Side-chain replacements in a nanobody modeled against PhnG

The starting design was a 122-residue nanobody, modeled against PhnG, a protein of the phosphonate C-P lyase system from Pseudomonadota. All structures and effects on binding described here were computed, and none was tested at the bench.

Target sequence: MSAANQTTLTASQLARQHWLGVLAKVPAEQLQQQWAALDLTPDYQLIRPPEIGLTMVRARVGGSGQPFNMAEMTITRCAIRLTSGTLGVSYVAGRDKRKALTVALADALLQEDTDQQLQQQLVVPLEASLQAAADARAADASQTKVDFFTLVRGEDE

Starting nanobody sequence: QVQLVETGGGLVQAGGSLRLSCAASGNISSFAEIGWYRQAPGKQRELVAAILKGLGKYYADSVQGRFTISRDNAKNAVYLQMNSLTPEDTAVYFCNADDDDSLFDEPEYPYWGQGTQVTVSS

Folding the sequences together gives this model.
């Protein structure tokens, strides 16, 4: 086995994958609120202005079935370069050009975030928001399960 | 209706500086985008620099590091500080504003000034 020959991401590449994932998943309103609170005014060039495109969503029948194309999904891409030369990119679901530009700017600034201030002020709170939403969905599913079980038992009364 | 009026153009020697001003009749901070375009003789109008509401400032590659866009909300004005000017910067400079919050979509009502001439002699 040659697992040692597989490409290994650096710590900085893993961090970038992480914040790009968080920023892409967070709802646009939450992203824009958190971004606005930072009052950032970066100077940059648009390498690729926000551009809307399509991709195909794949799914599996019954979780174990063969994959099939379920729907077209709209995506928006953007690329910017800060005056420092750092390139920021985004690839986000939907048609939200402001979100795409915001994610690209955040990506570039996070690469220059040597004190981790932007990580702590932007990425960490947004990730916590995503985790809270996931926890709420798990709690709702558990509550629905309890309610169903209670309803079935209540009919024996 | 919003009116934009440019001032500050003129003749300057290469290496010199000019500061353009754009006065607006409406609340400048409400625009989704406000900035500067230029058009040289025989060329297409091109972006120079712009302020995007909440998203910083972007610049054309040809002017980055030499030009600075800024605004003064109290004076309802936008400025373009132009340093290290070259003859290639010779153009009519236009102030532009776009109050459509749909960034990079075609605006329904873009506002343009009448333009101010900048001439850079060698």
């Amino acid at each position: 086995m040659s697992a040692a020959n597989q490409t290994t991401l650096t710590a900085s590449q893993l961090a970038r994958q992480h914040w790009l994932g968080v920023l892409a998943k967070v709802p646009a309103e939450q992203l824009q609120q958190q971004w606005a609170a930072l009052d950032l005014t970066p100077d940059y060039q648009l390498i690729r202005p926000p551009e809307i495109g399509l991709t195909m969503v794949r799914a599996r029948v019954g979780g174990s079935g063969q994959p099939f194309n379920m729907a077209e999904m709209t995506i928006t891409r953007c690329a910017i370069r800060l005056t420092s030369g750092t390139l920021g990119v985004s690839y986000v679901a939907g048609r939200d050009k402001r979100k795409a530009l915001t994610v690209a700017l955040a990506d570039a600034l996070l690469q220059e975030d040597t004190d981790q201030q932007l990580q702590q002020q932007l990425v960490v709170p947004l990730e916590a928001s995503l985790q809270a939403a996931a926890d709420a969905r798990a709690a709702d599913a558990s509550q629905t399960k309890v309610d169903f079980f209670t309803l079935v038992r209540g009919e024996d009364e | 209706q919003v009116q934009l009026v440019e001032t500050g153009g003129g003749l300057v020697q290469a290496g010199g500086s000019l500061r353009l001003s754009c006065a607006a009749s409406g609340n400048i901070s409400s625009f989704a985008e406000i900035g500067w375009y230029r058009q040289a003789p025989g060329k297409q109008r091109e972006l120079v620099a712009a302020i995007l509401k909440g998203l910083g400032k972007y610049y054309a590659d040809s002017v980055q590091g030499r030009f600075t866009i800024s605004r003064d909300n109290a004076k309802n004005a936008v400025y373009l500080q132009m340093n290290s000017l070259t003859p290639e910067d010779t153009a009519v400079y236009f102030c532009n504003a776009d109050d459509d919050d749909s960034l990079f979509d075609e605006p329904e009502y873009p506002y343009w000034g009448q333009g101010t001439q900048v001439t850079v002699s060698s």

Residues are numbered sequentially along each chain, not by an antibody scheme. The nanobody's CDR2 lay along a target strand running from Asp43 to Leu46, with binder Lys57 and Tyr59 pairing backbone to backbone with the target. Binder Leu55 reached toward neighboring helices, while framework residues Asp61 and Gln64 met target Gln45. From CDR3, Asp101 and Asp105 formed salt bridges with target Arg98 and Lys97, respectively, and Phe104 rested against target Leu46, Pro50 and Leu101. Each step below altered the parent sequence, meaning the best design up to that point.

The first step put phenylalanine in place of binder Leu52, a CDR2 residue that only grazed target Tyr44 and Leu101. According to the structural model, this greatly decreased binding, and it was discarded. The variant could not be placed on the target with confidence, so there were no new contacts to read. An aromatic ring may have been too bulky for this spot.

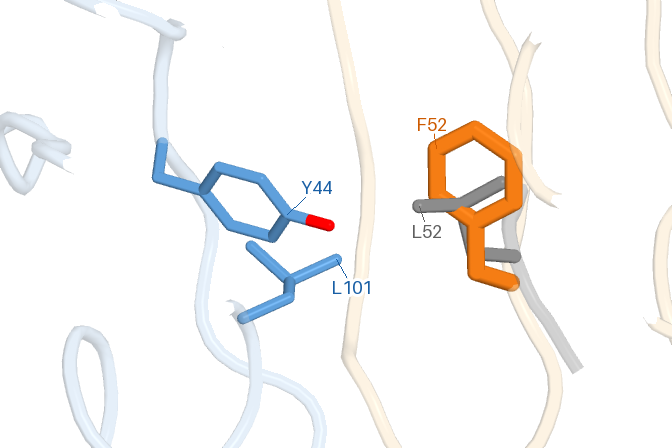
Phenylalanine in place of binder Leu52 near target Tyr44 and Leu101, with the old side chain gray, the new one orange and target residues blue. The close-ups each come from a single predicted structure, whose polar contacts are dashed; a bond that most other predictions lack is treated as absent in the text.

Next came alanine in place of binder Leu103, which lay in CDR3 against target Arg98. Judged against the parent sequence, the variant's predicted hold was looser, so leucine stayed. Alanine made no lasting contact with the target. Arginine has a nonpolar stem beneath its charged tip, and a methyl group was probably too short to cover it.

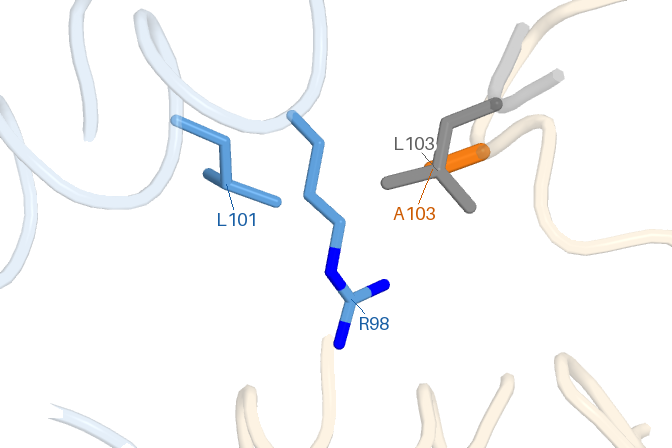
Alanine in place of binder Leu103, with target Arg98 and Leu101.

The third step tried valine in place of binder Leu52, again at the fringe of target Tyr44 and Leu101. This replacement strengthened the computed interaction and entered the parent sequence. Valine brushed the same residues and also target Arg98, too small a difference to explain the gain. Its compact shape, branched close to the backbone, may have helped CDR2 settle.

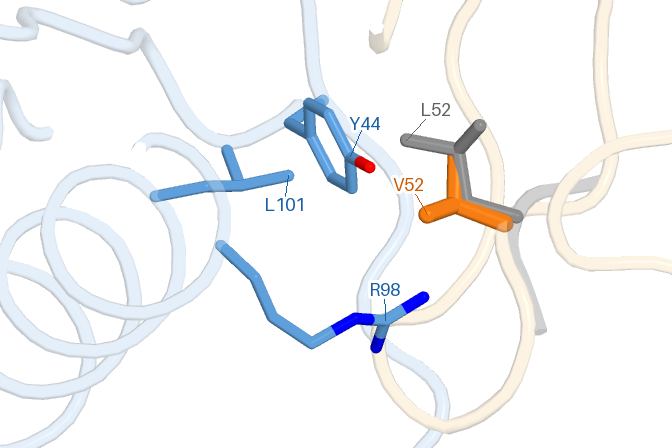
Valine in place of binder Leu52, with target Tyr44, Arg98 and Leu101.

Phenylalanine was then put in place of binder Lys53, a CDR2 residue with a backbone hydrogen bond to target Arg98. The resulting binder was predicted to engage the target less tightly than the parent sequence and was set aside. The hydrogen bond survived, leaving the contacts silent on the cause. Possibly a flexible, charged side chain suited these surroundings better than a nonpolar ring.

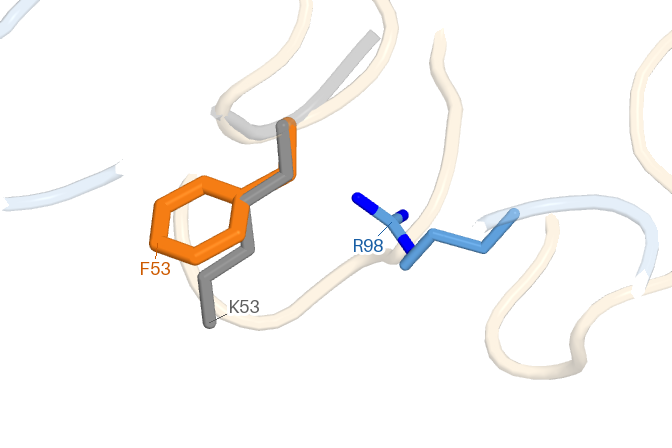
Phenylalanine in place of binder Lys53, with target Arg98.

The fifth step combined asparagine in place of binder Gly54 with glutamate in place of binder Asp105. The glycine's backbone had bonded to target Trp35, and the aspartate had paired with target Lys97. Given both replacements, the model expected improved binding, and both were carried forward. Asn54 kept the backbone bond, whereas Glu105 made only glancing contact with Lys97 in this structure. Those contacts did not account for the improvement, and neither replacement could be credited alone.

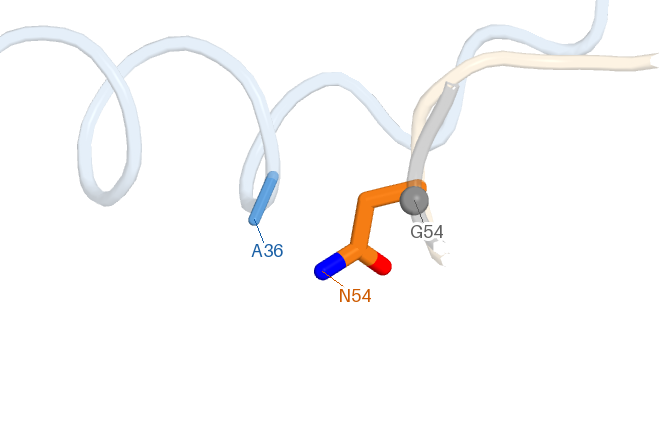
Asparagine in place of binder Gly54, with target Ala36.

The following step placed asparagine in place of binder Ser102, a CDR3 residue without any persistent target contact. According to the model, binding was essentially unaffected, and serine was retained. Asparagine likewise stayed clear of the target, so exchanging these small polar residues presumably had little to disturb.

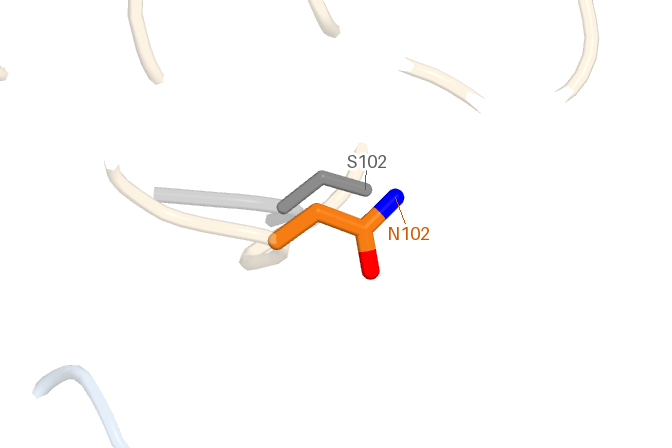
Asparagine in place of binder Ser102, with no target residue near enough to be drawn.

The seventh step used valine in place of binder Leu55. This leucine nestled among target Trp35, Arg98, Leu101, Thr102 and Leu105, and made a backbone hydrogen bond to target Tyr44. Against the parent sequence, the variant's modeled hold was far looser, and it was dropped. Valine still touched Leu101 and made a backbone bond to Trp35, but lost the remaining packing and the bond to Tyr44. Though similarly hydrophobic, it was probably too short to fill this pocket between the helices.

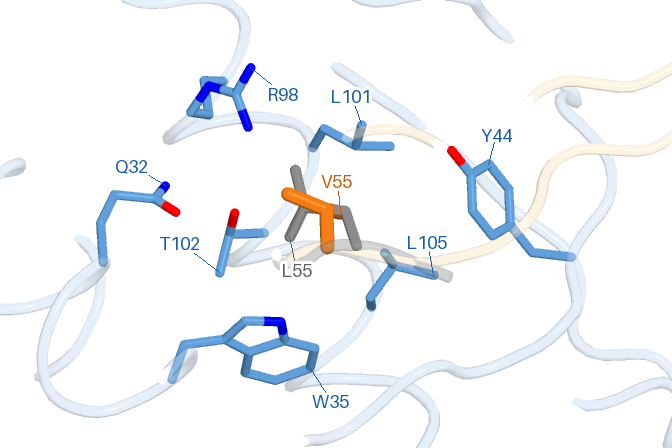
Valine in place of binder Leu55, among target residues including Trp35, Tyr44, Arg98, Leu101, Thr102 and Leu105.

Then came phenylalanine in place of binder Gly56, which skimmed target Leu40, Thr41, Pro42 and Tyr44. The replacement sharply weakened the predicted interaction, so glycine remained. No dependable binding arrangement emerged. Glycine permits close approaches and backbone angles that other residues resist, and either property may have been needed here.

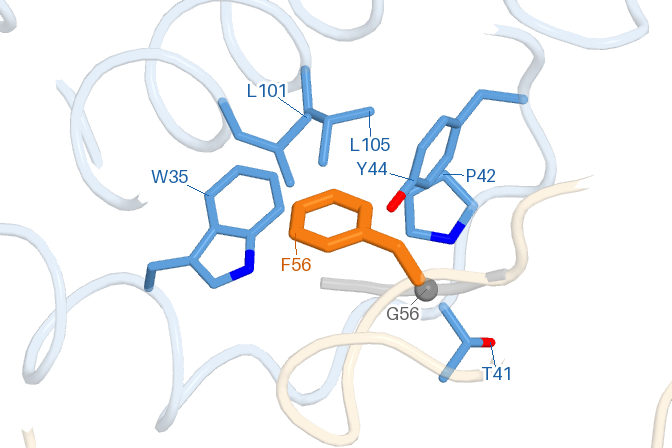
Phenylalanine in place of binder Gly56, overlaid on the earlier design's pose near target Trp35, Thr41, Pro42, Tyr44, Leu101 and Leu105.

The ninth step introduced histidine in place of binder Lys57, whose backbone paired with those of target Pro42 and Tyr44. This binder was computed to engage the target more tightly and became the parent sequence. Histidine preserved the pairing and added a hydrogen bond to target Asp43. Its ring, less floppy than lysine, likely held a hydrogen-bonding nitrogen conveniently near the aspartate.

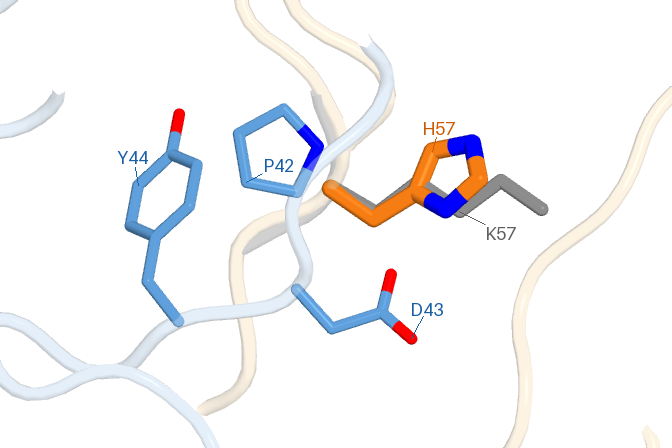
Histidine in place of binder Lys57, with target Pro42, Asp43 and Tyr44.

The next step paired histidine in place of binder Leu55, in the helical pocket, with tryptophan in place of binder Tyr58, which lay on target Tyr44 and Leu46. The model expected diminished binding, and neither was kept. Yet His55 retained leucine's contacts and added hydrogen bonds to target Arg98 and Thr102. Trp58 extended its packing to target Gln45, and binder Asn54 now touched target Ala36. More contacts thus did not mean a better prediction. Burying a polar ring in a largely hydrophobic pocket may have been costly, though the tryptophan could also have been responsible.

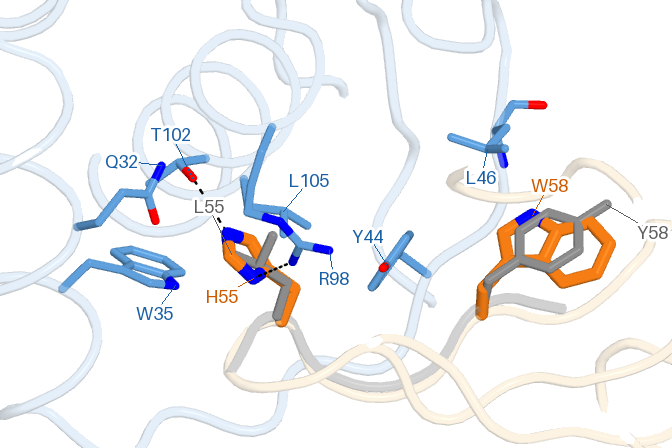
Histidine in place of binder Leu55 and tryptophan in place of binder Tyr58, with target residues including Trp35, Tyr44, Leu46, Arg98 and Thr102.

The eleventh step joined serine in place of binder Asn54, backbone-bonded to target Trp35, with aspartate in place of binder Tyr58, the ring on target Tyr44 and Leu46. In the structural model, the pair greatly decreased binding and was not adopted. Both new residues kept their predecessors' partners, but binder Leu55 lost its bond to target Tyr44, binder Leu103 lost a contact it had acquired with target Lys97, and the framework contacts shifted. A charged group on a nonpolar patch may have unsettled the interface, although serine's share was unknown.

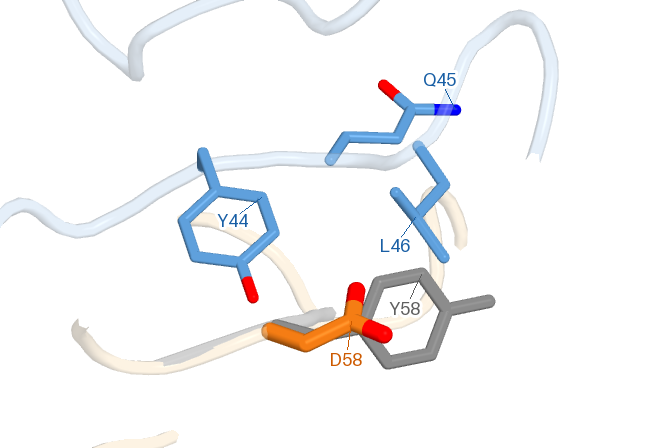
Aspartate in place of binder Tyr58, with target Tyr44, Gln45 and Leu46.

Isoleucine then went in place of binder Val52, which lightly touched target Tyr44, Arg98 and Leu101. The variant's predicted hold was neither appreciably firmer nor looser, and valine stayed. Isoleucine made the same faint contacts. Both residues branch at the beta carbon, unlike leucine and phenylalanine, suggesting that shape near the backbone mattered here.

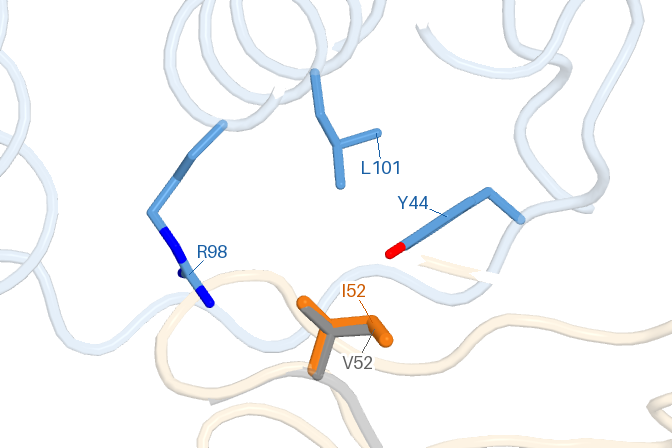
Isoleucine in place of binder Val52, with target Tyr44, Arg98 and Leu101.

The thirteenth step put leucine in place of binder His57, the partner of target Pro42, Asp43 and Tyr44, and tyrosine in place of binder Phe104, by then resting on target Tyr44, Leu46, Pro50 and Leu101. Together they severely weakened the modeled interaction and were discarded. The model found no reliable placement. Leucine's side chain could not hydrogen-bond to Asp43, and tyrosine brought a hydroxyl to a hydrophobic patch, so either or both might have been at fault.

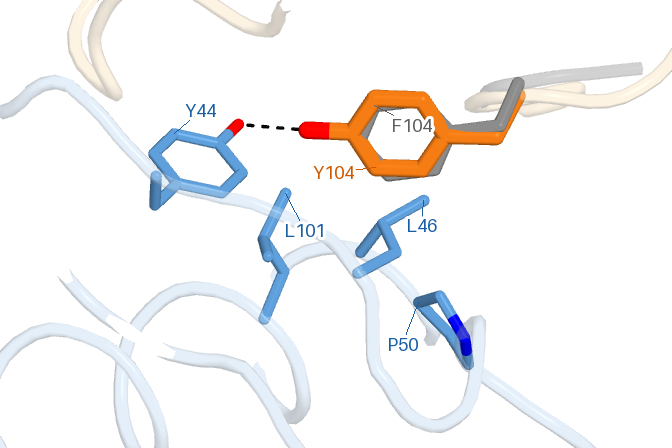
Tyrosine in place of binder Phe104, with target Tyr44, Leu46, Pro50 and Leu101.

Another step combined aspartate in place of binder Tyr58, on target Tyr44 and Leu46, with alanine in place of binder Asp101, the salt-bridge partner of target Arg98. This binder was expected to engage less tightly than the parent sequence, which was retained. Asp58 kept the tyrosine's neighbors, but Ala101 lost touch with the target. Binder Phe104 traded target Tyr44 for Lys97, binder Leu103 let go of Lys97, and the framework contacts shifted again. Losing the aromatic ring or the salt bridge could each explain the decline.

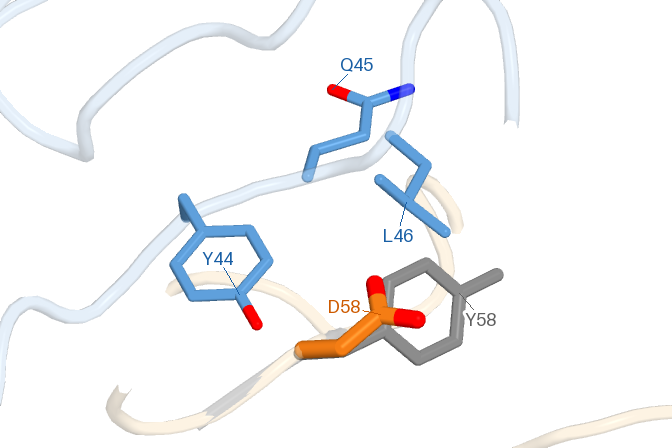
Aspartate in place of binder Tyr58, beside target Tyr44, Gln45 and Leu46.

The fifteenth step brought glutamine in place of binder Gly56, close to target Leu40 through Pro42 and Tyr44, and methionine in place of binder Leu103, against target Lys97 and Arg98. The model expected greatly diminished binding, and neither was carried forward. No trustworthy pose was obtained. The earlier result with phenylalanine made the loss of glycine the likelier cause, but methionine was never tried alone.

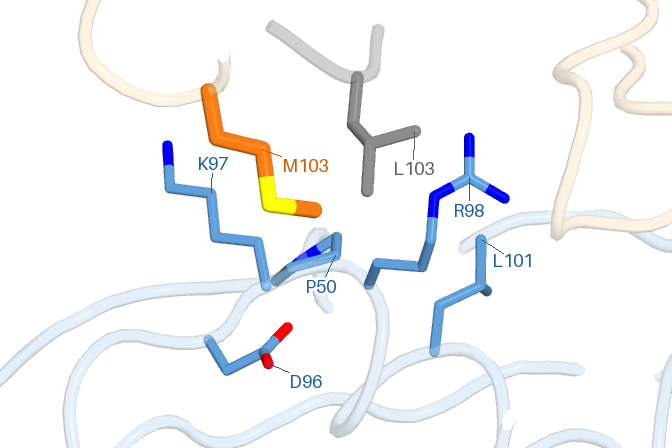
Methionine in place of binder Leu103, overlaid on the earlier design's pose near target Pro50, Asp96, Lys97, Arg98 and Leu101.

The best design overall was the one reached at the ninth step, carrying Val52, Asn54, His57 and Glu105. It was predicted to bind far better than the starting nanobody, with a confidently modeled interface in which binder Glu105 did form a salt bridge with target Lys97.

Final nanobody sequence: QVQLVETGGGLVQAGGSLRLSCAASGNISSFAEIGWYRQAPGKQRELVAAIVKNLGHYYADSVQGRFTISRDNAKNAVYLQMNSLTPEDTAVYFCNADDDDSLFEEPEYPYWGQGTQVTVSS

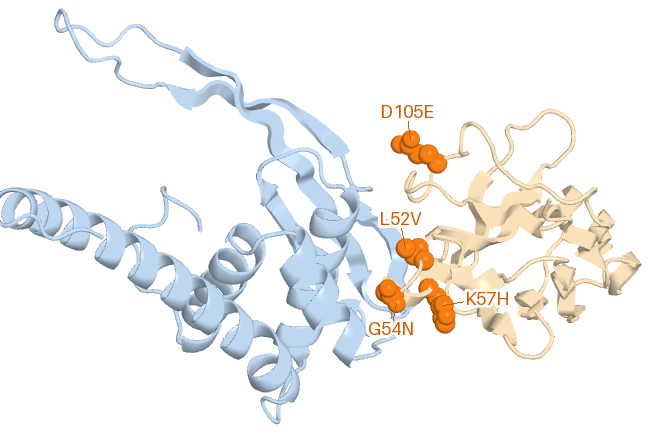
The whole final complex, with the target pale blue, the binder pale orange and side chains that differ from the start as orange spheres.

For this target, the predictions favored an interface built around CDR2. Binder position 55 did best with leucine filling the pocket around target Trp35, Leu101 and Leu105, position 56 with glycine, and position 52 with valine or isoleucine. Positions 57 and 59 supplied backbone pairing along the target's strand, with histidine at 57 also bonding to target Asp43. In CDR3, leucine at 103 was preferred against target Lys97 and Arg98. Less certainly, because they were changed only in pairs, the models favored tyrosine at 58 and phenylalanine at 104 on the patch around target Leu46, and acidic residues at 101 and 105 facing target Arg98 and Lys97. They argued against phenylalanine at binder position 52 or 53, bulky side chains at 56, shorter ones at 55 or 103, and, more tentatively, polar or charged groups on the hydrophobic surfaces.